Review of a minibinder against a YceI family protein

The target is a YceI family protein with this sequence: MAEIDGSWDTVTKTPLGEQQATLTIRQEGSSFTGSYSGAMGSVDIEDGQVEGDTLRWKVSVTVPMPLTLDCTARIEGDTITGDVGAGAFGSFPMTGTRVG

The starting binder has this sequence: MKFSEKQLEAIRKEVFEDMSEYELEEYGEKVEEVYVWQNKKGYLFILVIYYDEDGNKEFMLIILISFFYMLAYELKEEEVEYVEEIAEEIAENL

Backbone model:
Amino acid sequence: MAEIDGSWDTVTKTPLGEQQATLTIRQEGSSFTGSYSGAMGSVDIEDGQVEGDTLRWKVSVTVPMPLTLDCTARIEGDTITGDVGAGAFGSFPMTGTRVG
Amino acid sequence: MKFSEKQLEAIRKEVFEDMSEYELEEYGEKVEEVYVWQNKKGYLFILVIYYDEDGNKEFMLIILISFFYMLAYELKEEEVEYVEEIAEEIAENL
Repeated sequence: MAEIDGSWDTVTKTPLGEQQATLTIRQEGSSFTGSYSGAMGSVDIEDGQVEGDTLRWKVSVTVPMPLTLDCTARIEGDTITGDVGAGAFGSFPMTGTRVG
Repeated sequence: MKFSEKQLEAIRKEVFEDMSEYELEEYGEKVEEVYVWQNKKGYLFILVIYYDEDGNKEFMLIILISFFYMLAYELKEEEVEYVEEIAEEIAENL
């Protein structure tokens, strides 16, 4: 089981453009906490769950409009790959590497 | 890449539903219409037309820069006719 704690430089390819952010994770049993941070700010992760090498989490905003992202990823060594699900906006591939 | 017309319609419907619930529960405001479009640079624009608690018609332009960064602008009724031009000008200055 790869250790997931630390920071991950991620890129998500979306119709809004490529979006870079640093994902910081701290595992707590079968769950995890963390945040995404980028040039335009940061947001806390919600409902982080760990099952094997698979991670699931949510990100929610409410202002100026409600939007919830449902995210999944798999960690293998220093590589993270996954998908960001944005409801009607679609699902978008995310990749990243450990930086800390 | 860009959202397809089918995706834009699905986005419009979801935003209408989600905004309607949020505005009603939080502020007693009723969403009337939502319009969605994307410019050539990939920015997504959302125009929300709603009635506030007092029954006044209001117009809010949302610019979705990323899923984590959205800006909102209040528009006057006379500006709505030119909303695509106004949205593009705002986006050029971001």

All structures and effects on binding described here are computed, and none is measured.

The first variant, Leu64→Met/Phe68→Leu, is superior to the starting design by the score and becomes the reference. Binder Met64, on the third strand, touches target Leu16 and Phe89 just as leucine does. In the following loop, Leu68 keeps target Tyr36, Val59 and Leu69 and exchanges Val43 for Met40. Flexible aliphatic chains may fit this nonpolar surface better, but neither mutation can be credited alone.

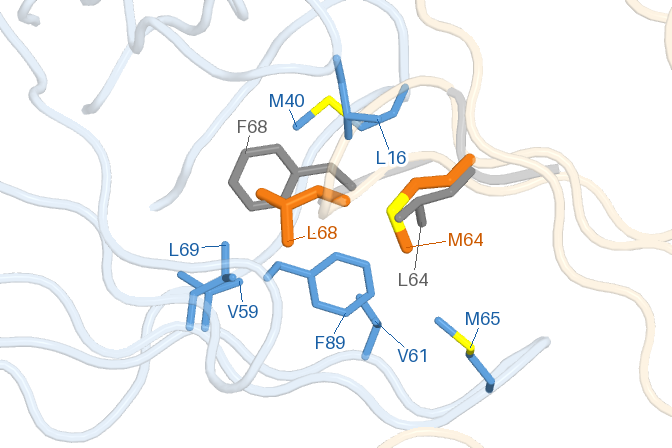
Binder Leu64→Met and Phe68→Leu, with old side chains gray, new ones orange, and target residues including Leu16, Met40, Leu69 and Phe89 blue. Each close-up shows one of several predicted models, with close polar atoms joined by dashes; the text counts only contacts that most of the models share.

Asp18→Leu is predicted to be tolerated, without gain, so the reference stays. Either side chain on the binder's first helix only grazes target Pro66, which suggests that leucine finds little to bury.

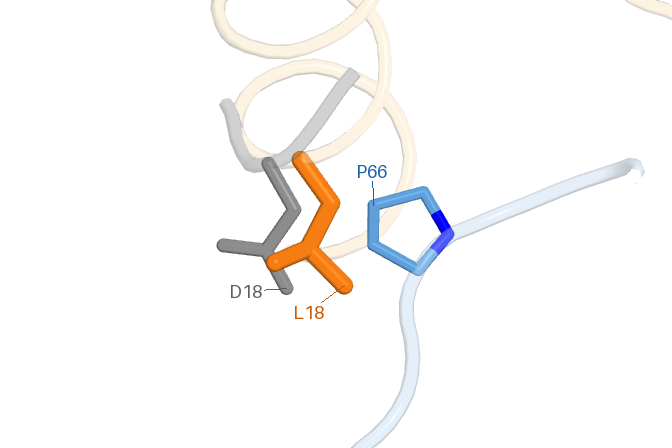
Binder Asp18→Leu beside target Pro66.

Glu14→Arg/Ala72→Glu is far less likely to bind, by the model, and is dropped. Binder Glu14 lies against target Gly87 and Ala88 and hydrogen bonds to the Ala88 backbone; arginine merely touches Ala88. Binder Glu72 brings a charge against target Pro64, where alanine offers a methyl group. Either the lost bond or the misplaced charge could be responsible.

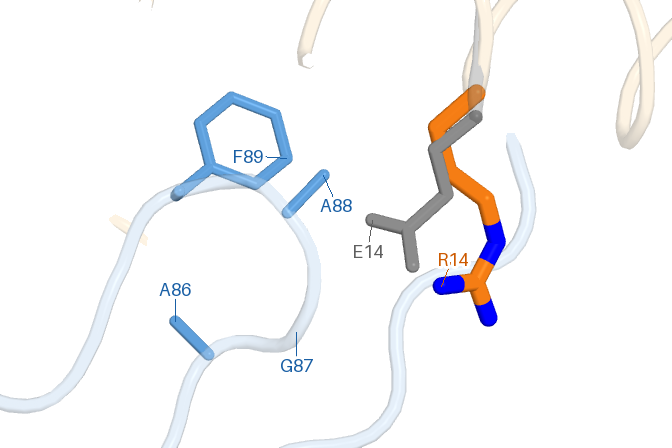
Binder Glu14→Arg with target Ala86, Gly87, Ala88 and Phe89.

Leu68→Tyr is level with the reference by the score and is not kept. The tyrosine retains target Tyr36, Val59 and Leu69 and reaches Val43 in place of Met40. This loop position appears to have room for either an aliphatic chain or a ring.

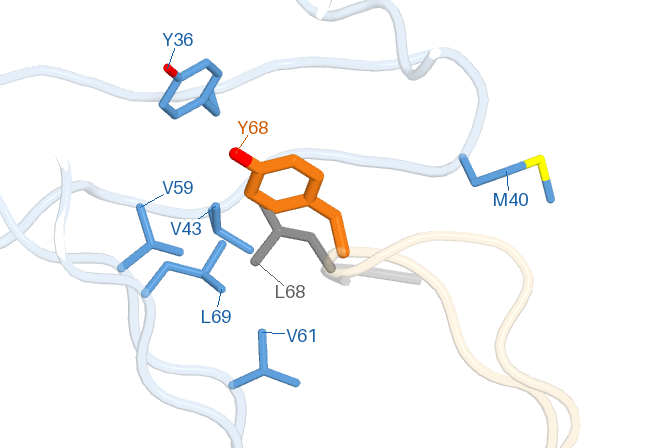
Binder Leu68→Tyr among target Tyr36, Met40, Val43, Val59 and Leu69.

Ile11→Trp/Asp18→Ile/Gly42→Phe/Ile65→Tyr is predicted to be severely damaging. Binder Trp11 keeps target Phe89 and trades Ala88 for Met65 and Leu67, while binder Ile18, Phe42 and Tyr65 settle against target Pro66, Leu16 and Met40, respectively. However, binder Ile46 and Ile62 lose target Met65, and binder Phe67 loses target Leu67. The added bulk may make its contacts at the expense of the existing fit.

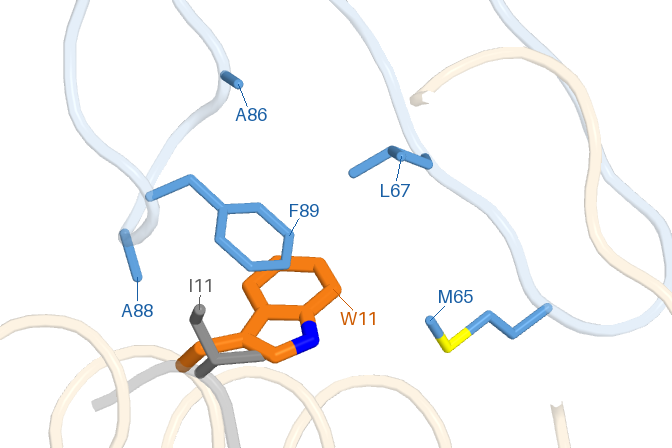
Binder Ile11→Trp with target Met65, Leu67, Ala88 and Phe89.

Phe67→Tyr/Met70→Leu is far inferior by the score. Binder Phe67, in a loop, nestles among target Thr14, Leu16, Leu67, Leu69, Ala86, Phe89 and Phe92, whereas tyrosine retains only Thr14 and Leu69. Binder Leu70 touches target Pro64 and Met65 as methionine does. The cost of burying a hydroxyl in a greasy pocket is a plausible cause, though the pair does not isolate it.

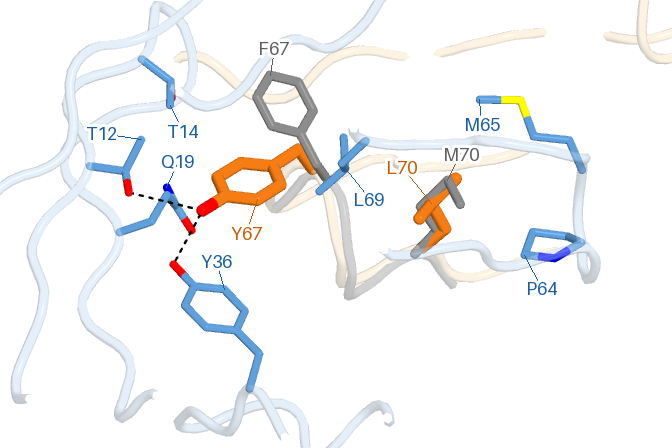
Binder Phe67→Tyr and Met70→Leu with target Thr14, Pro64, Met65 and Leu69.

Met70→Arg is predicted to be advantageous and enters the reference. From the binder's fourth strand, methionine offers only nonpolar contact with target Pro64 and Met65. Arginine lies along target Val61 and Pro64 and hydrogen bonds to the backbone of Val63 and Met65. Its long stem probably preserves packing while its tip satisfies exposed carbonyls of the target loop. The backbone of binder Phe67 also gains a hydrogen bond to target Gln19.

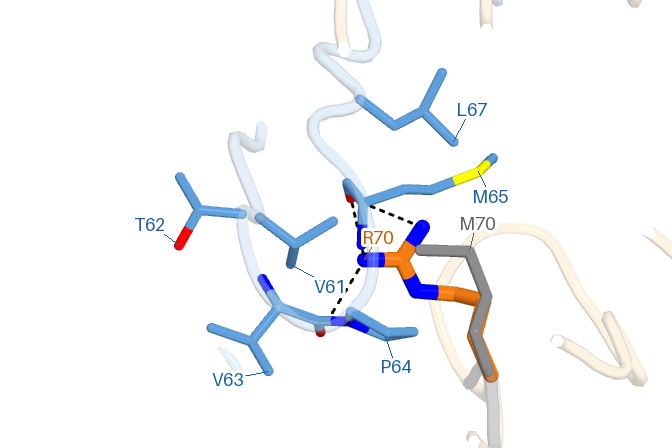
Binder Met70→Arg with target Val61, Val63, Pro64 and Met65.

With Glu14→Arg/Met19→Val, the design is much less likely to bind, by the model. Binder Val19 keeps methionine's contact with target Met65, but Arg14 again forfeits the hydrogen bond to target Ala88, and binder Ile11 loses Ala88 too. Arginine cannot accept a bond from a backbone amide as glutamate can, which may explain the repeated loss, although the shorter Val19 could contribute.

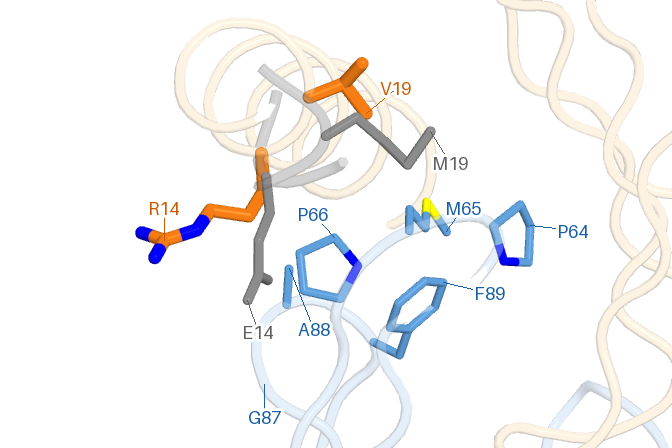
Binder Glu14→Arg and Met19→Val with target Met65, Pro66, Gly87 and Ala88.

Ile11→Leu/Glu14→His/Tyr22→Phe/Arg70→Met is predicted to be strongly damaging. Binder Leu11 holds target Phe89 but not Ala88, His14 lets go of target Ala88, and Phe22 leaves target Thr62 and Pro66. Binder Met70 lacks the arginine's hydrogen bonds. The hold on both target loops seems to loosen at once.

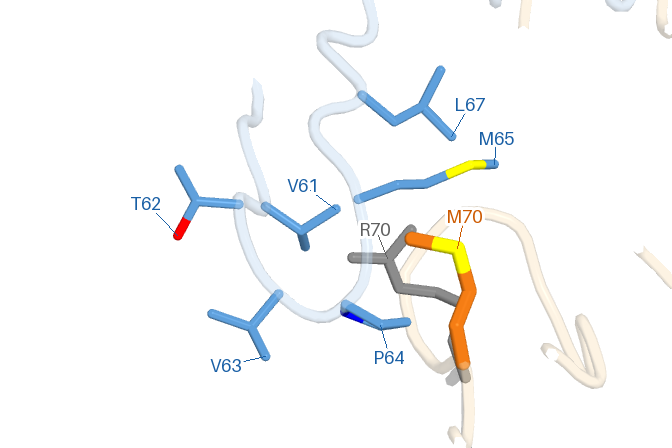
Binder Arg70→Met with target Val61, Val63, Pro64 and Met65.

By the score, Tyr22→Asn/Arg70→Leu is greatly inferior. The short binder Asn22 makes no lasting contact where tyrosine covers target Thr62 and Pro66, and Leu70 touches only target Val63, with no hydrogen bond. Binder Glu14 also moves from target Ala88 to Met65, suggesting that the helix shifts when these supports go.

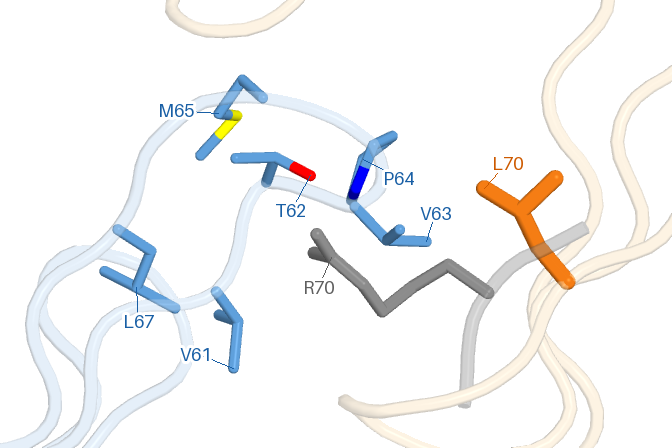
Binder Arg70→Leu with target Val61, Thr62, Val63 and Pro64.

Phe67→Ala makes the design far less likely to bind, by the model. Of the whole pocket around the phenylalanine, alanine reaches only target Leu69. The hydrogen bonds from binder residue 67 to target Gln19 and from binder Gln38 to target Pro15 also disappear. As a single mutation, this is the clearest evidence that the ring anchors the modelled interface.

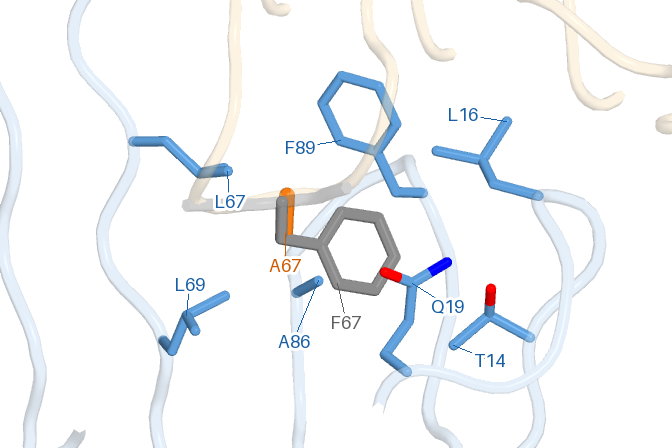
Binder Phe67→Ala among target Thr14, Leu16, Leu67, Leu69, Ala86 and Phe89.

Met1→Tyr/Met64→Leu is predicted to be very damaging. Binder Tyr1 keeps target Thr14 and Pro15 but loses Lys13, while Leu64 keeps target Phe89 and exchanges Met65 for Leu16. Nearby, binder Phe67 loses its bond to target Gln19 and Leu68 loses target Val59. Together with the first variant, this hints that Met64 helps seat the binder loop, but position 64 never changes alone.

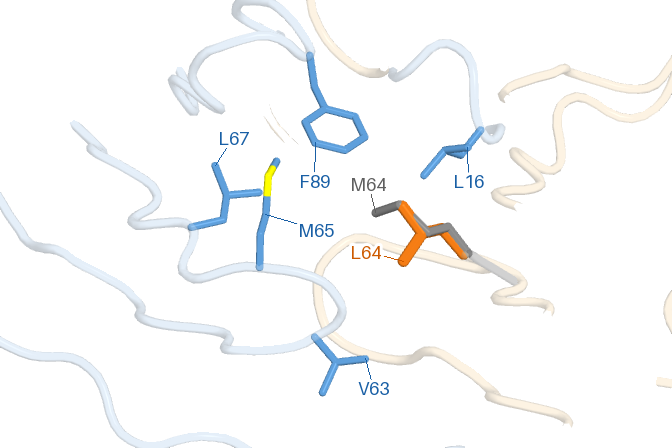
Binder Met64→Leu with target Leu16, Met65 and Phe89.

Gln38→Trp/Gly42→Met/Tyr69→Trp/Arg70→Leu is far inferior by the score. The binder cannot be placed reliably on the target, so there are no new contacts to interpret. The mutations remove side chains that bond to the backbone of target Pro15, Val63 and Met65, and add bulk near target Leu16 and Met40; any of this may matter.

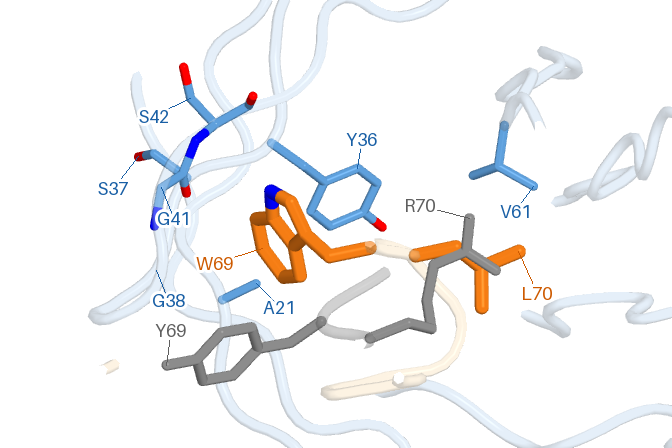
Binder Tyr69→Trp and Arg70→Leu with target Tyr36, Gly38, Gly41 and Val61.

Val15→Leu/Ile62→Arg/Leu68→Phe/Tyr69→Phe is much less likely to bind, by the model, and its position on the target is likewise uncertain. In the reference, binder Val15 and Ile62 both meet target Met65, and binder Leu68 and Tyr69 both meet target Met40. A charge at position 62, facing nonpolar target Pro64 and Met65, is the most drastic change, though its role is only a guess.

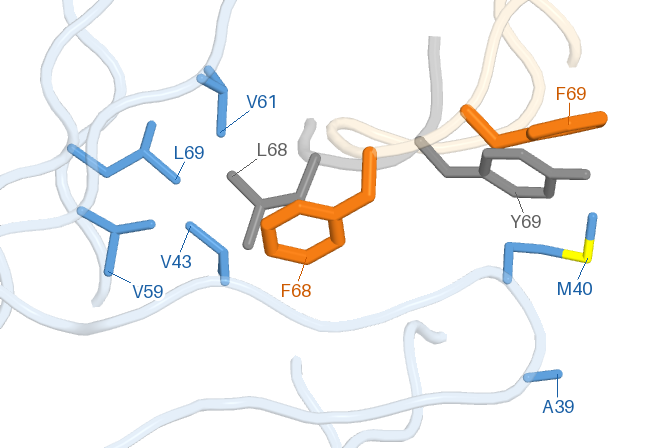
Binder Leu68→Phe and Tyr69→Phe with target Ala39, Met40, Val59 and Leu69.

Lys2→Gly/Asp18→Val/Glu23→Tyr/Leu71→Glu is predicted to be advantageous, and all four mutations pass into the reference. Binder Tyr23 hydrogen bonds to the backbone of target Pro64, where glutamate has no stable contact. Binder Val18 stays on target Pro66, Gly2 only brushes target Pro15, and Glu71 does not engage the target. The new bond is the likeliest benefit, but it is not isolated. The gain comes even though binder Met1 releases target Thr14 and Pro15.

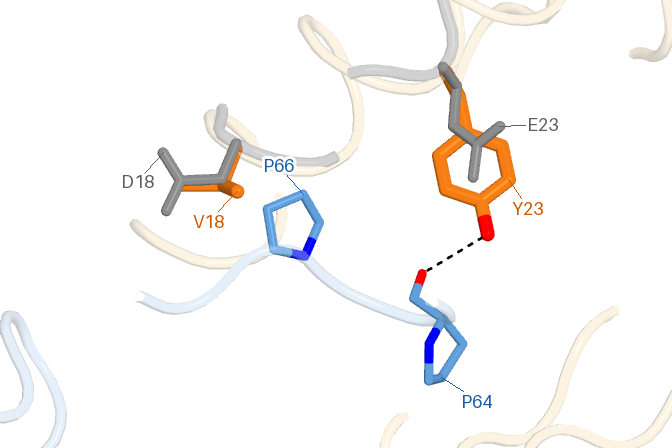
Binder Asp18→Val and Glu23→Tyr with target Pro64 and Pro66.

Glu14→Gln/Tyr22→Trp/Ile46→Leu/Phe67→Tyr is inferior by the score and is set aside. Binder Gln14 adds a hydrogen bond to target Ala88, and Trp22 extends from target Pro66 onto Thr62 and Val63. Against that, binder Leu46 loses target Met65, and Tyr67 loses target Ala86 while keeping the rest of the pocket. A buried hydroxyl and thinner packing may outweigh the added contacts.

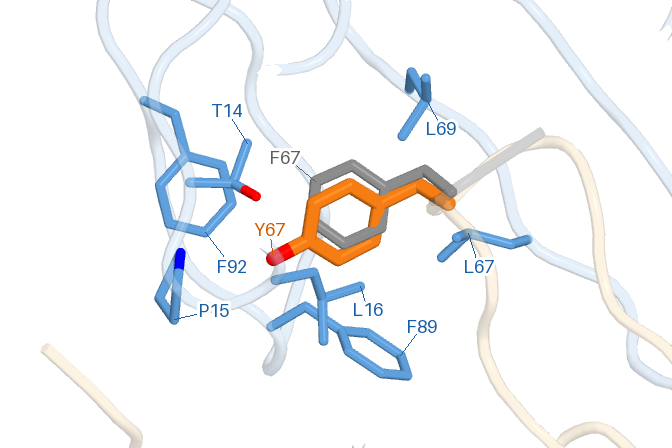
Binder Phe67→Tyr among target Thr14, Leu16, Leu67, Leu69, Phe89 and Phe92.

Val18→Asn is about as likely to bind as the reference, by the model, and is not adopted. Asparagine only skims target Pro66, on which valine rests. The indifference suggests that binder Val18 is not the main source of the gain it accompanies.

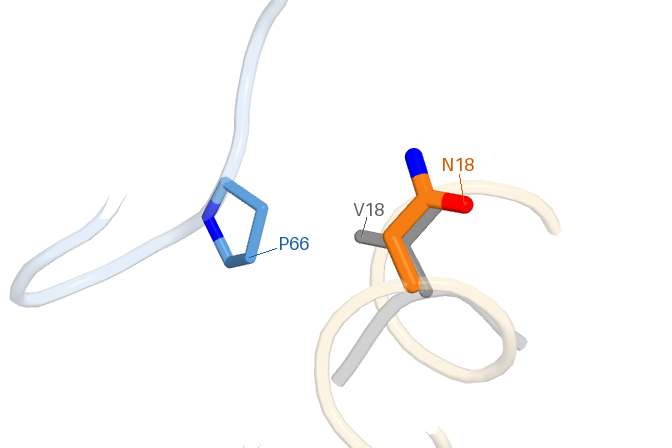
Binder Val18→Asn beside target Pro66.

The best design overall carries Lys2→Gly/Asp18→Val/Glu23→Tyr/Leu64→Met/Phe68→Leu/Met70→Arg/Leu71→Glu. It is far superior to the start by the score, and its interface is predicted with confidence.

Its sequence is: MGFSEKQLEAIRKEVFEVMSEYYLEEYGEKVEEVYVWQNKKGYLFILVIYYDEDGNKEFMLIIMISFLYREAYELKEEEVEYVEEIAEEIAENL

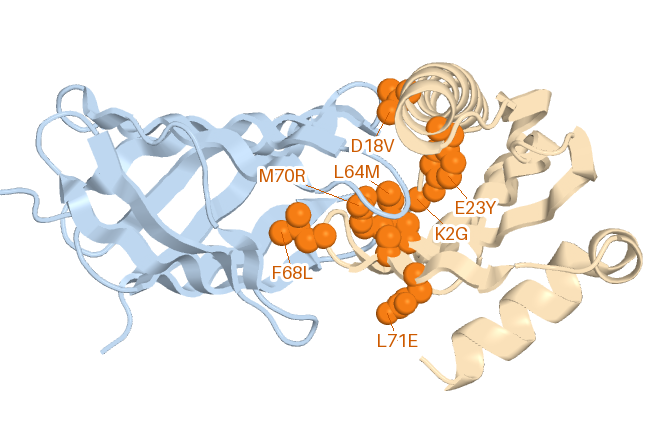
The final complex, with the target pale blue, the binder pale orange, and side chains that differ from the start as orange spheres.

The predictions favor a binder that fills the target's hydrophobic pocket and hydrogen bonds to the backbone of the adjoining loops. The firmest choices are phenylalanine at binder position 67, among target Leu16, Leu67, Leu69, Phe89 and Phe92, and arginine at binder position 70, bonding to target Val63 and Met65. Combined mutations give weaker support to binder Met64 against target Phe89, Glu14 at target Ala88, Tyr22 and Tyr23 at target Pro66 and Pro64, and nonpolar residues at binder positions 15, 46, 62 and 72 around target Pro64 and Met65. Binder position 68 accepts leucine or tyrosine, and position 18 accepts polar or nonpolar residues.

The predictions argue most directly against shrinking binder Phe67 to alanine. They also disfavor combinations that put tyrosine at binder position 67, arginine at 14, a charge at 62 or 72, or several bulkier residues around the interface, even when these add contacts.